How does a small protein hold on to a helix whose greasy middle lies between charged ends? That is the problem posed by this site on the putative nuclease HARBI1 from Acanthomorphata, where an exposed strand runs alongside the helix. All structures here are models, and every effect on binding is computed from them rather than measured.

Target sequence: MVVFPGHKPLRNIKEEFHRIAGLPNVMGCVDGTQIPITAPAENEADYVNRKSFHSINVKIICDAAYIVTNVEAKWPGSVHDSRIYRECSLSNRFARGEFDGYLLGDRGCPCQPSLLTPYPDPEPGPQQRFNVAHCRTRARVEMTIGTLKSRFQCLQKLRVTPERACDIIVACVVLHNIAIIRGEQHPAIRSR

Starting binder: PRRRSTITITAGDAFDLDLSIEVDDSGTITLPERLEEKRPPTESDWRRVFRRVVRFIRRLRRQ

Structure prediction before any mutation:
Amino acid sequence: MVVFPGHKPLRNIKEEFHRIAGLPNVMGCVDGTQIPITAPAENEADYVNRKSFHSINVKIICDAAYIVTNVEAKWPGSVHDSRIYRECSLSNRFARGEFDGYLLGDRGCPCQPSLLTPYPDPEPGPQQRFNVAHCRTRARVEMTIGTLKSRFQCLQKLRVTPERACDIIVACVVLHNIAIIRGEQHPAIRSR
Amino acid sequence: PRRRSTITITAGDAFDLDLSIEVDDSGTITLPERLEEKRPPTESDWRRVFRRVVRFIRRLRRQ
């Protein structure tokens, strides 16, 4: 049975991340994305984000092979990423010590145990090398979000209620994972 | 409370898919557990799978 941190043994997930840029003990890369929606009939202001459009703020975690291992599609667009990272269900599980490893987040992530972010003003040497490795490794979640939005054009704007938009977003993530797994089982198909 | 639900989706004669969804108080975690492809799926096959997955997720979130 496979759930977070992924459908692979944890050791394999960490090894695949390590192969990217040498970071040990990485379990996933986390990022948020705004999925535009039409103005809801109720609580419209809750869904207006900082760029002044209506959206759902979606949190995604992926592994080194672009598999989405966790998705939370429930936050109105006005909710800041920092609040989502603090209040998501997975954060509570980390706080209880359920995992041996780290997530990689961007500089906007809050200080939390097991959530590694870049040094804001790195000293030459190890800190700069960490930031380079961190950036190279996090490219995986950035590309995952880009691929998701490119494959499912409905994610450019969902003309449904927020509740239905959340269902559709999760369904797109499921189909994204199916496509990745399908490519792993049949290497000649990987361009799809 | 966490609930685990599984659905088997058959896309015509193209493939069988087992999905397991774990739902907790704050979100949905969904991973494919088995994919058995019998032939390359058409766009119509993918649209059928998409609709089935949307309905499955909607049912689970309403429980």

The 63-residue binder has three strands and a helix. Its W46, F50, V53 and I57 lie along the target's nonpolar stretch from V170 to I178. At either end, binder R61 pairs with target D167, and binder E37 with target R182.

## Positions 33, 35 and 57

What happens with E33->L + L35->F in the binder's third strand, plus I57->V in its helix? The mutant is predicted to boost binding and becomes the running best. L35 touched only target R182, whereas F35 also covers I178 and hydrogen-bonds through its backbone to Q185. Position 33 leaves target M1, and V57 keeps D167 and V170 but loses A171. The broader ring plausibly helps, though no swap is tested alone.

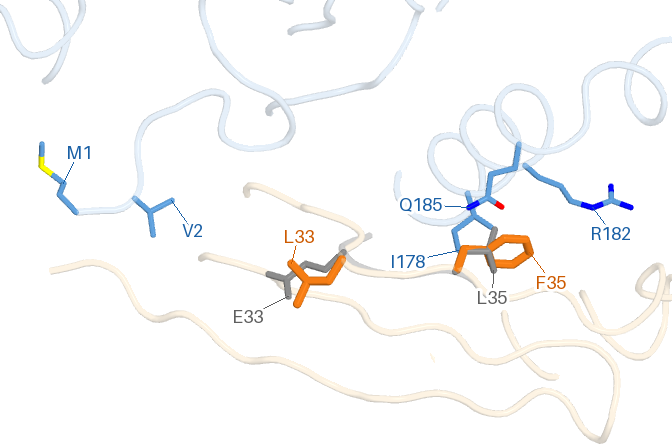
L35->F and E33->L near target M1, I178, R182 and Q185, with old side chains gray, new ones orange and target residues blue. Throughout, dashed lines are the polar contacts of just the one model drawn; a bond that most other predictions lack is treated as absent in the text.

## Positions 30, 37 and 57

How does T30->Y + E37->F + V57->R fare? Predicted binding diminishes sharply. The pose shifts: Y30 reaches target V2 and R57 pairs with D167, but F37 cannot keep the salt bridge to R182, and binder V54 leaves A171. The new contacts apparently fail to repay the losses.

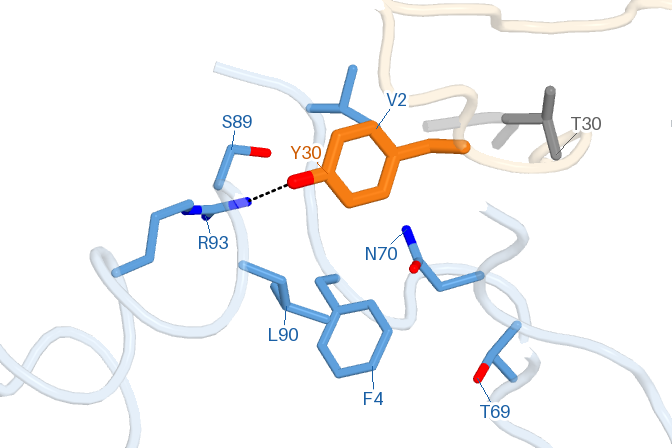
T30->Y near target V2, T69 and N70, with the old binder laid onto the new pose.

## Positions 22, 31 and 35

What about E22->K + L31->Q + F35->K, all in the strands? These swaps are predicted to diminish binding greatly, and no reliable pose emerges. E22 and L31 only grazed the target, while F35 covered I178 and R182. A lysine there would bring positive charge beside R182, one possible cause among three.

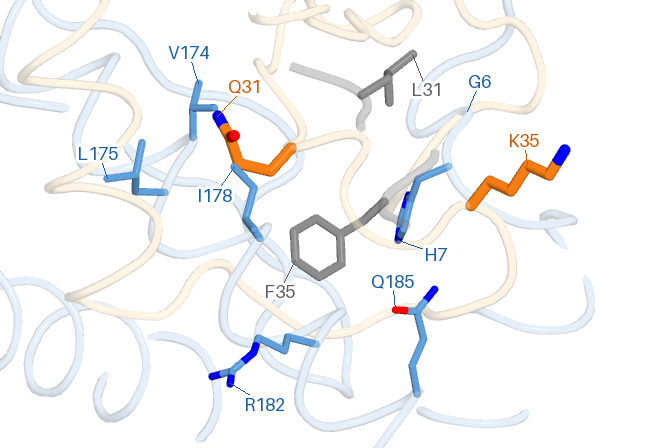
L31->Q and F35->K on the earlier pose, near target V174, I178 and R182.

## Position 37

What does E37->K do alone? It is predicted to diminish binding severely, leaving the binder's placement uncertain. The glutamate formed a salt bridge with target R182, so reversing its charge probably turns attraction into repulsion.

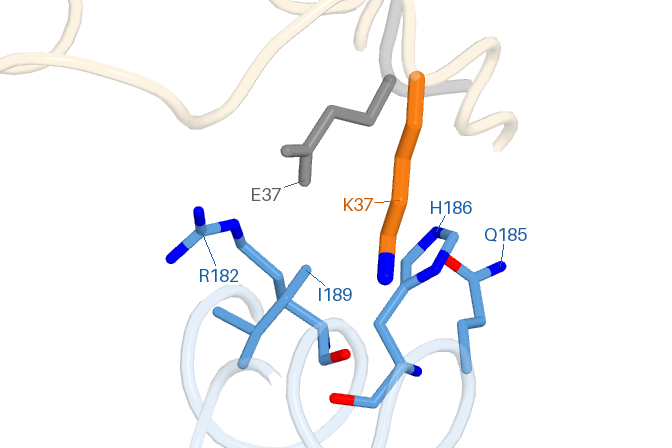
E37->K on the earlier pose, near target R182, Q185 and H186.

## Position 4

Does R4->L, in the first strand, matter? Yes, the models predict greatly diminished binding. R4 had no steady partner, L4 just brushes target M1, and binder I29 and T30 even gain contacts. The contacts do not explain this result.

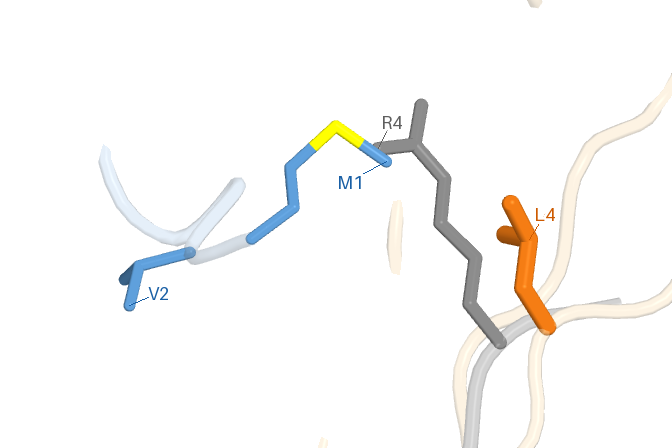
R4->L near target M1 and V2.

## Positions 28, 31 and 50

Where does T28->H + L31->F + F50->V lead? Binding is expected to diminish steeply, with no trustworthy pose. T28 and L31 touched the target lightly, but F50 lay across its A171, C172 and L175. Valine may be too short for that patch, although the two enlarged strand residues could also interfere.

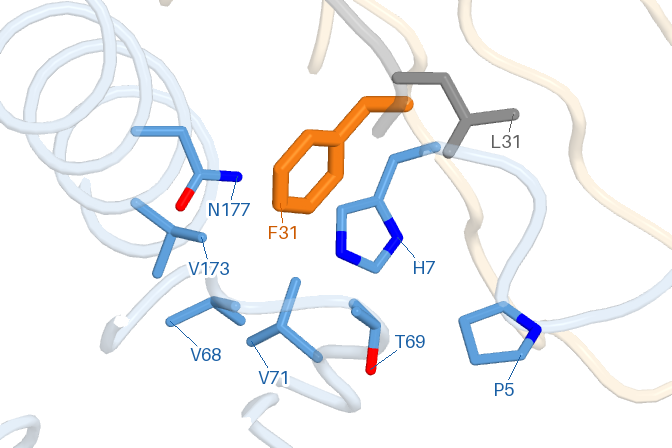
L31->F on the earlier pose, near target T69, V71 and V173.

## Positions 17, 58 and 62

What follows from L17->R + R58->Q + R62->S? The prediction is heavily diminished binding, without a settled pose. L17 rested on target I178, R58 lay against D167, and R62 paired with E163 and D167. The mutant puts charge on a greasy spot and strips it from an acidic one, and either could be costly.

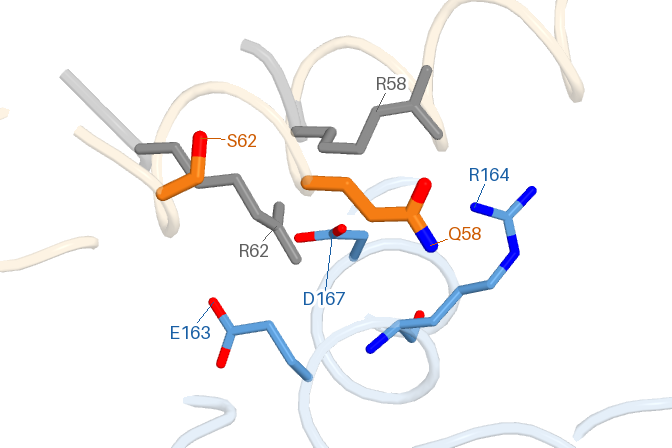
R62->S and R58->Q on the earlier pose, near target E163, R164 and D167.

## Positions 35, 49 and 50

How do F35->Y + V49->F + F50->I work together? They are predicted to diminish binding markedly, and the binder cannot be placed with confidence. F35 gains a hydroxyl, V49 grows where it had skimmed target L175, and F50 loses its ring. Staying largely hydrophobic is not enough, which suggests that shape matters.

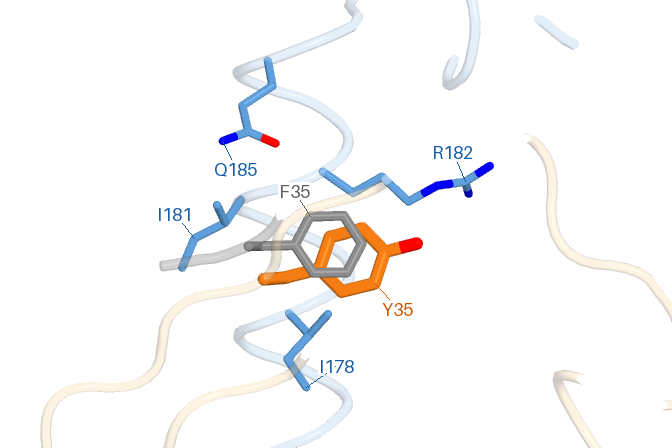
F35->Y on the earlier pose, near target I178, I181 and R182.

## Position 57

What is the effect of V57->T? It is predicted to diminish binding. Threonine matches valine's shape but replaces a methyl with a hydroxyl. It still touches target V170 but leaves D167, and binder R62 loses its salt bridge to D167. This spot seems to prefer a nonpolar side chain, despite the nearby acid.

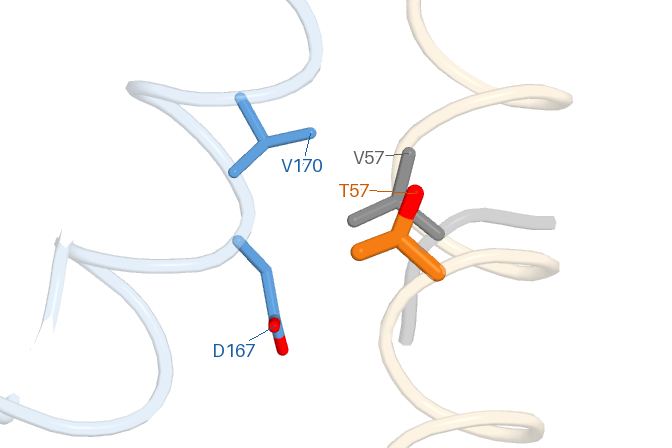
V57->T beside target D167 and V170.

## Position 32

What comes of P32->G in the third strand? It is predicted to boost binding greatly, and this mutant takes over as the running best. Proline had no steady contact, and glycine only grazes target V2 and H7. The gains come next door: binder L31 forms a backbone hydrogen bond with target T69, T30 bonds to N70, and I29 settles against V71. Proline's ring restricts the backbone, so removing it probably lets the two strands pair.

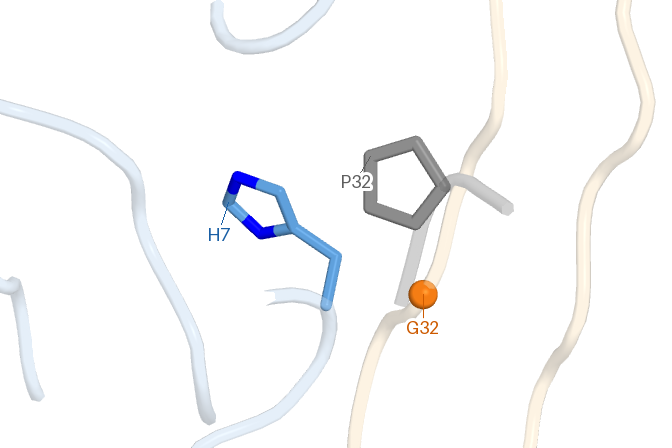
P32->G near target H7, with the old binder laid onto the new pose.

## Position 33

What if L33->E restores the starting residue? Predicted binding is essentially unchanged, and the running best keeps leucine. L33 lay against target I181, while E33 hydrogen-bonds to N177. A polar contact appears to substitute for a greasy one.

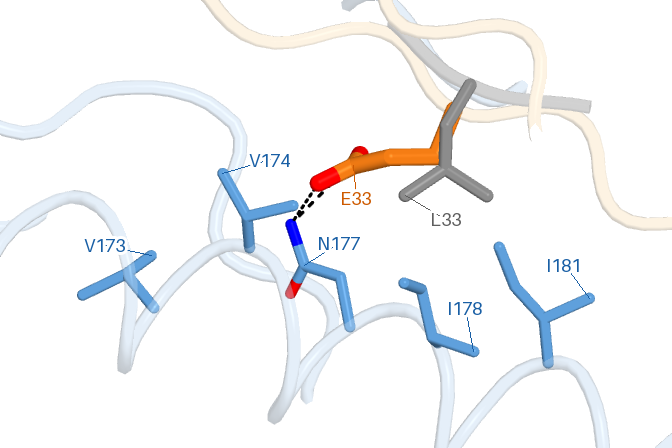
L33->E near target N177, I178 and I181.

## Position 24

How does the second strand take D24->Y? The swap is predicted to diminish binding. D24 hydrogen-bonded to target S89, whereas tyrosine lies against R93 and bonds to it. Despite contacts gained elsewhere, the small acid may suit this spot better, perhaps because R93 is positive.

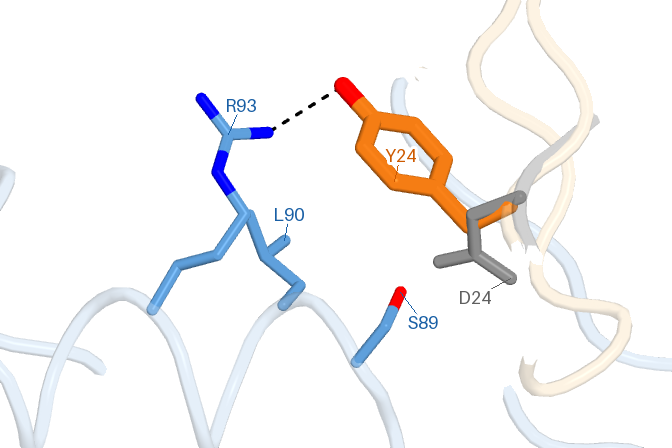
D24->Y near target S89, L90 and R93.

## Positions 27, 50 and 62

What does G27->A + F50->I + R62->F bring? Modelled binding diminishes drastically, and no dependable pose is found. Binder G27 sat close to target V71, E72 and K74, F50 covered the helix, and R62 paired with D167. Every mutant that replaces F50 has fared badly, but always with other swaps aboard.

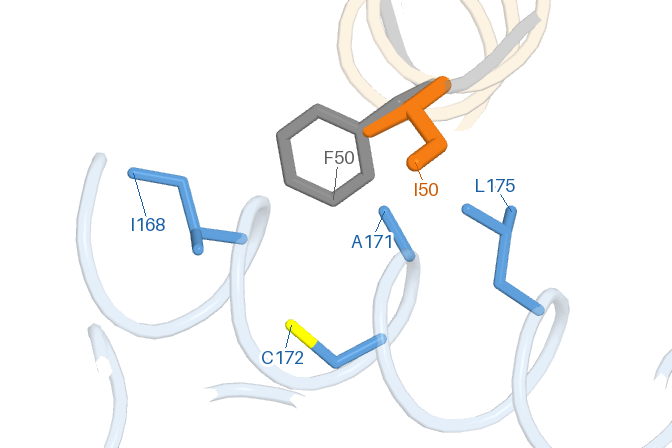
F50->I on the earlier pose, near target A171, C172 and L175.

## Positions 22, 24 and 26

And E22->L + D24->N + S26->W, in the second strand and its adjoining loop? The trio is predicted to diminish binding strongly. Position 22 leaves target V2, while N24 keeps the bond to S89. W26 spreads over E87 and S89 but loses serine's hydrogen bond to the S89 backbone. Two acids also disappear, so the cause is unresolved.

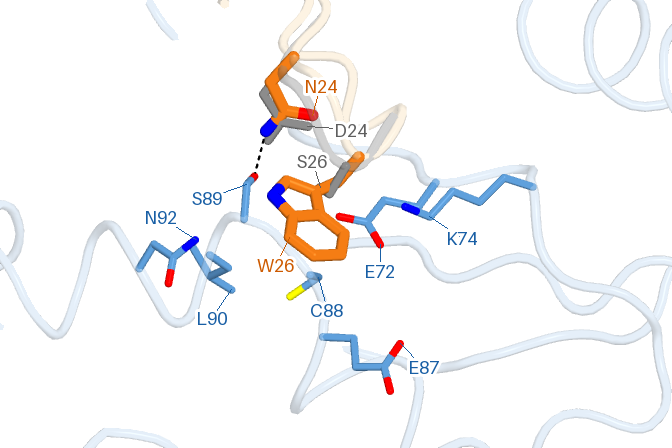
S26->W and D24->N near target K74, E87 and S89.

## Positions 37, 41 and 53

How does E37->Y + P41->Q + V53->I turn out? The models point to much diminished binding. Y37 reaches target Q185, H186 and I189, the loop's Q41 hydrogen-bonds to R182, and I53 adds L175. Yet the salt bridge to R182 is gone, a likely contributor given the other swaps tried at 37.

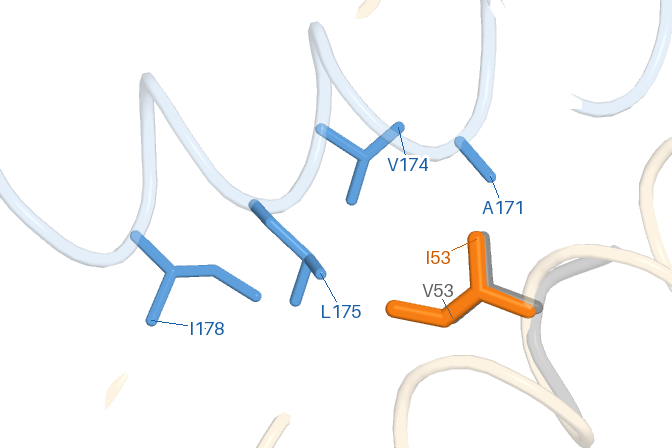
V53->I near target A171, V174 and L175.

## Back to position 32

What difference does G32->V make? Binding is predicted to hold about steady, and glycine stays. Valine rests on target G6 and H7, where glycine made only glancing contact. Since both serve, the earlier gain probably came from losing proline, with no special need for glycine.

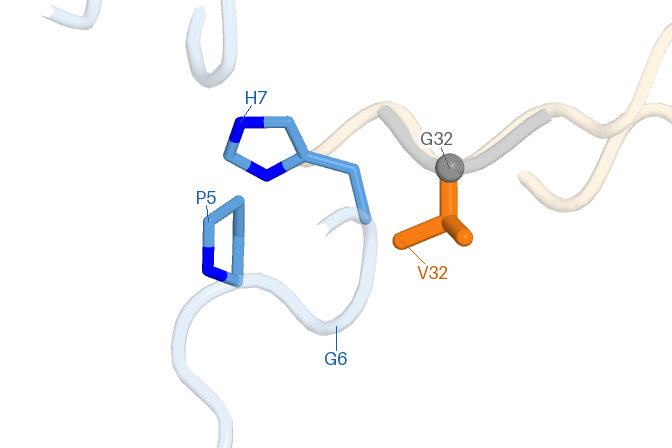
G32->V beside target P5, G6 and H7.

## Positions 31, 45 and 53

What results from L31->I + D45->E + V53->I? This combination is predicted to boost binding and becomes the running best. I31 keeps the backbone bond to target T69 and touches V173 as well as V174. I53 and binder W46 both gain L175, while position 45 still has no steady partner. Fuller nonpolar packing is the likely reason, though the credit cannot be divided.

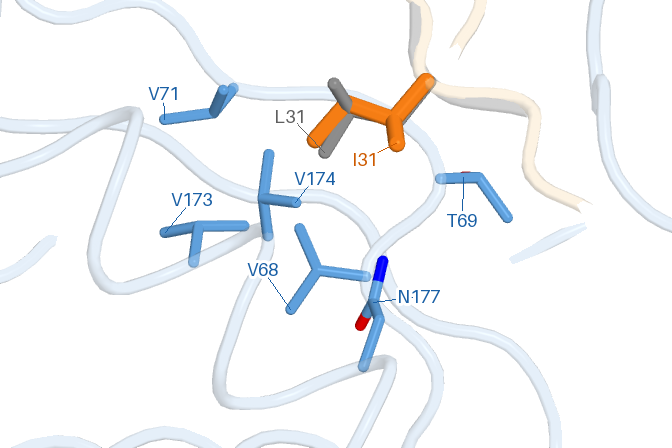
L31->I near target T69, V173 and V174.

## What this target wants

That mutant is the best overall, with a confidently modelled interface and far stronger predicted binding than the start. It carries L31->I + P32->G + L33 from E33->L, along with L35->F + D45->E + V53->I + I57->V.

Final binder: PRRRSTITITAGDAFDLDLSIEVDDSGTITIGLRFEEKRPPTESEWRRVFRRIVRFVRRLRRQ

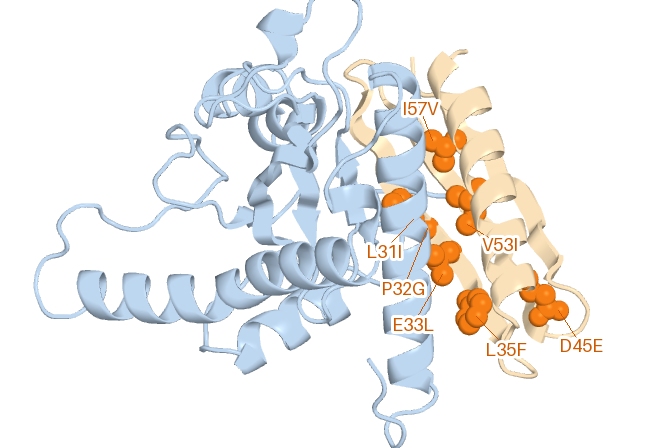
The final complex, with the target pale blue, the binder pale orange and the changed side chains as orange spheres.

The predictions favor a continuous nonpolar face over target V170 to I181: aromatics at binder 35, 46 and 50, and aliphatic side chains at 17, 19, 31, 53 and 57. Beside it, they favor a third strand free to pair its backbone with target T69 and V71, with glycine or valine at 32. Position 33 accepts leucine or glutamate.

At the edges, they favor complementary charge: E37 facing target R182, and R61 and R62 facing E163 and D167. The small polar D24 and S26 suit the region around target S89.

They disfavor proline at 32, lysine at 37, threonine at 57, tyrosine at 24 and, for unclear reasons, leucine at 4. Shrinking F50 also looks risky, although that evidence comes only from combined swaps.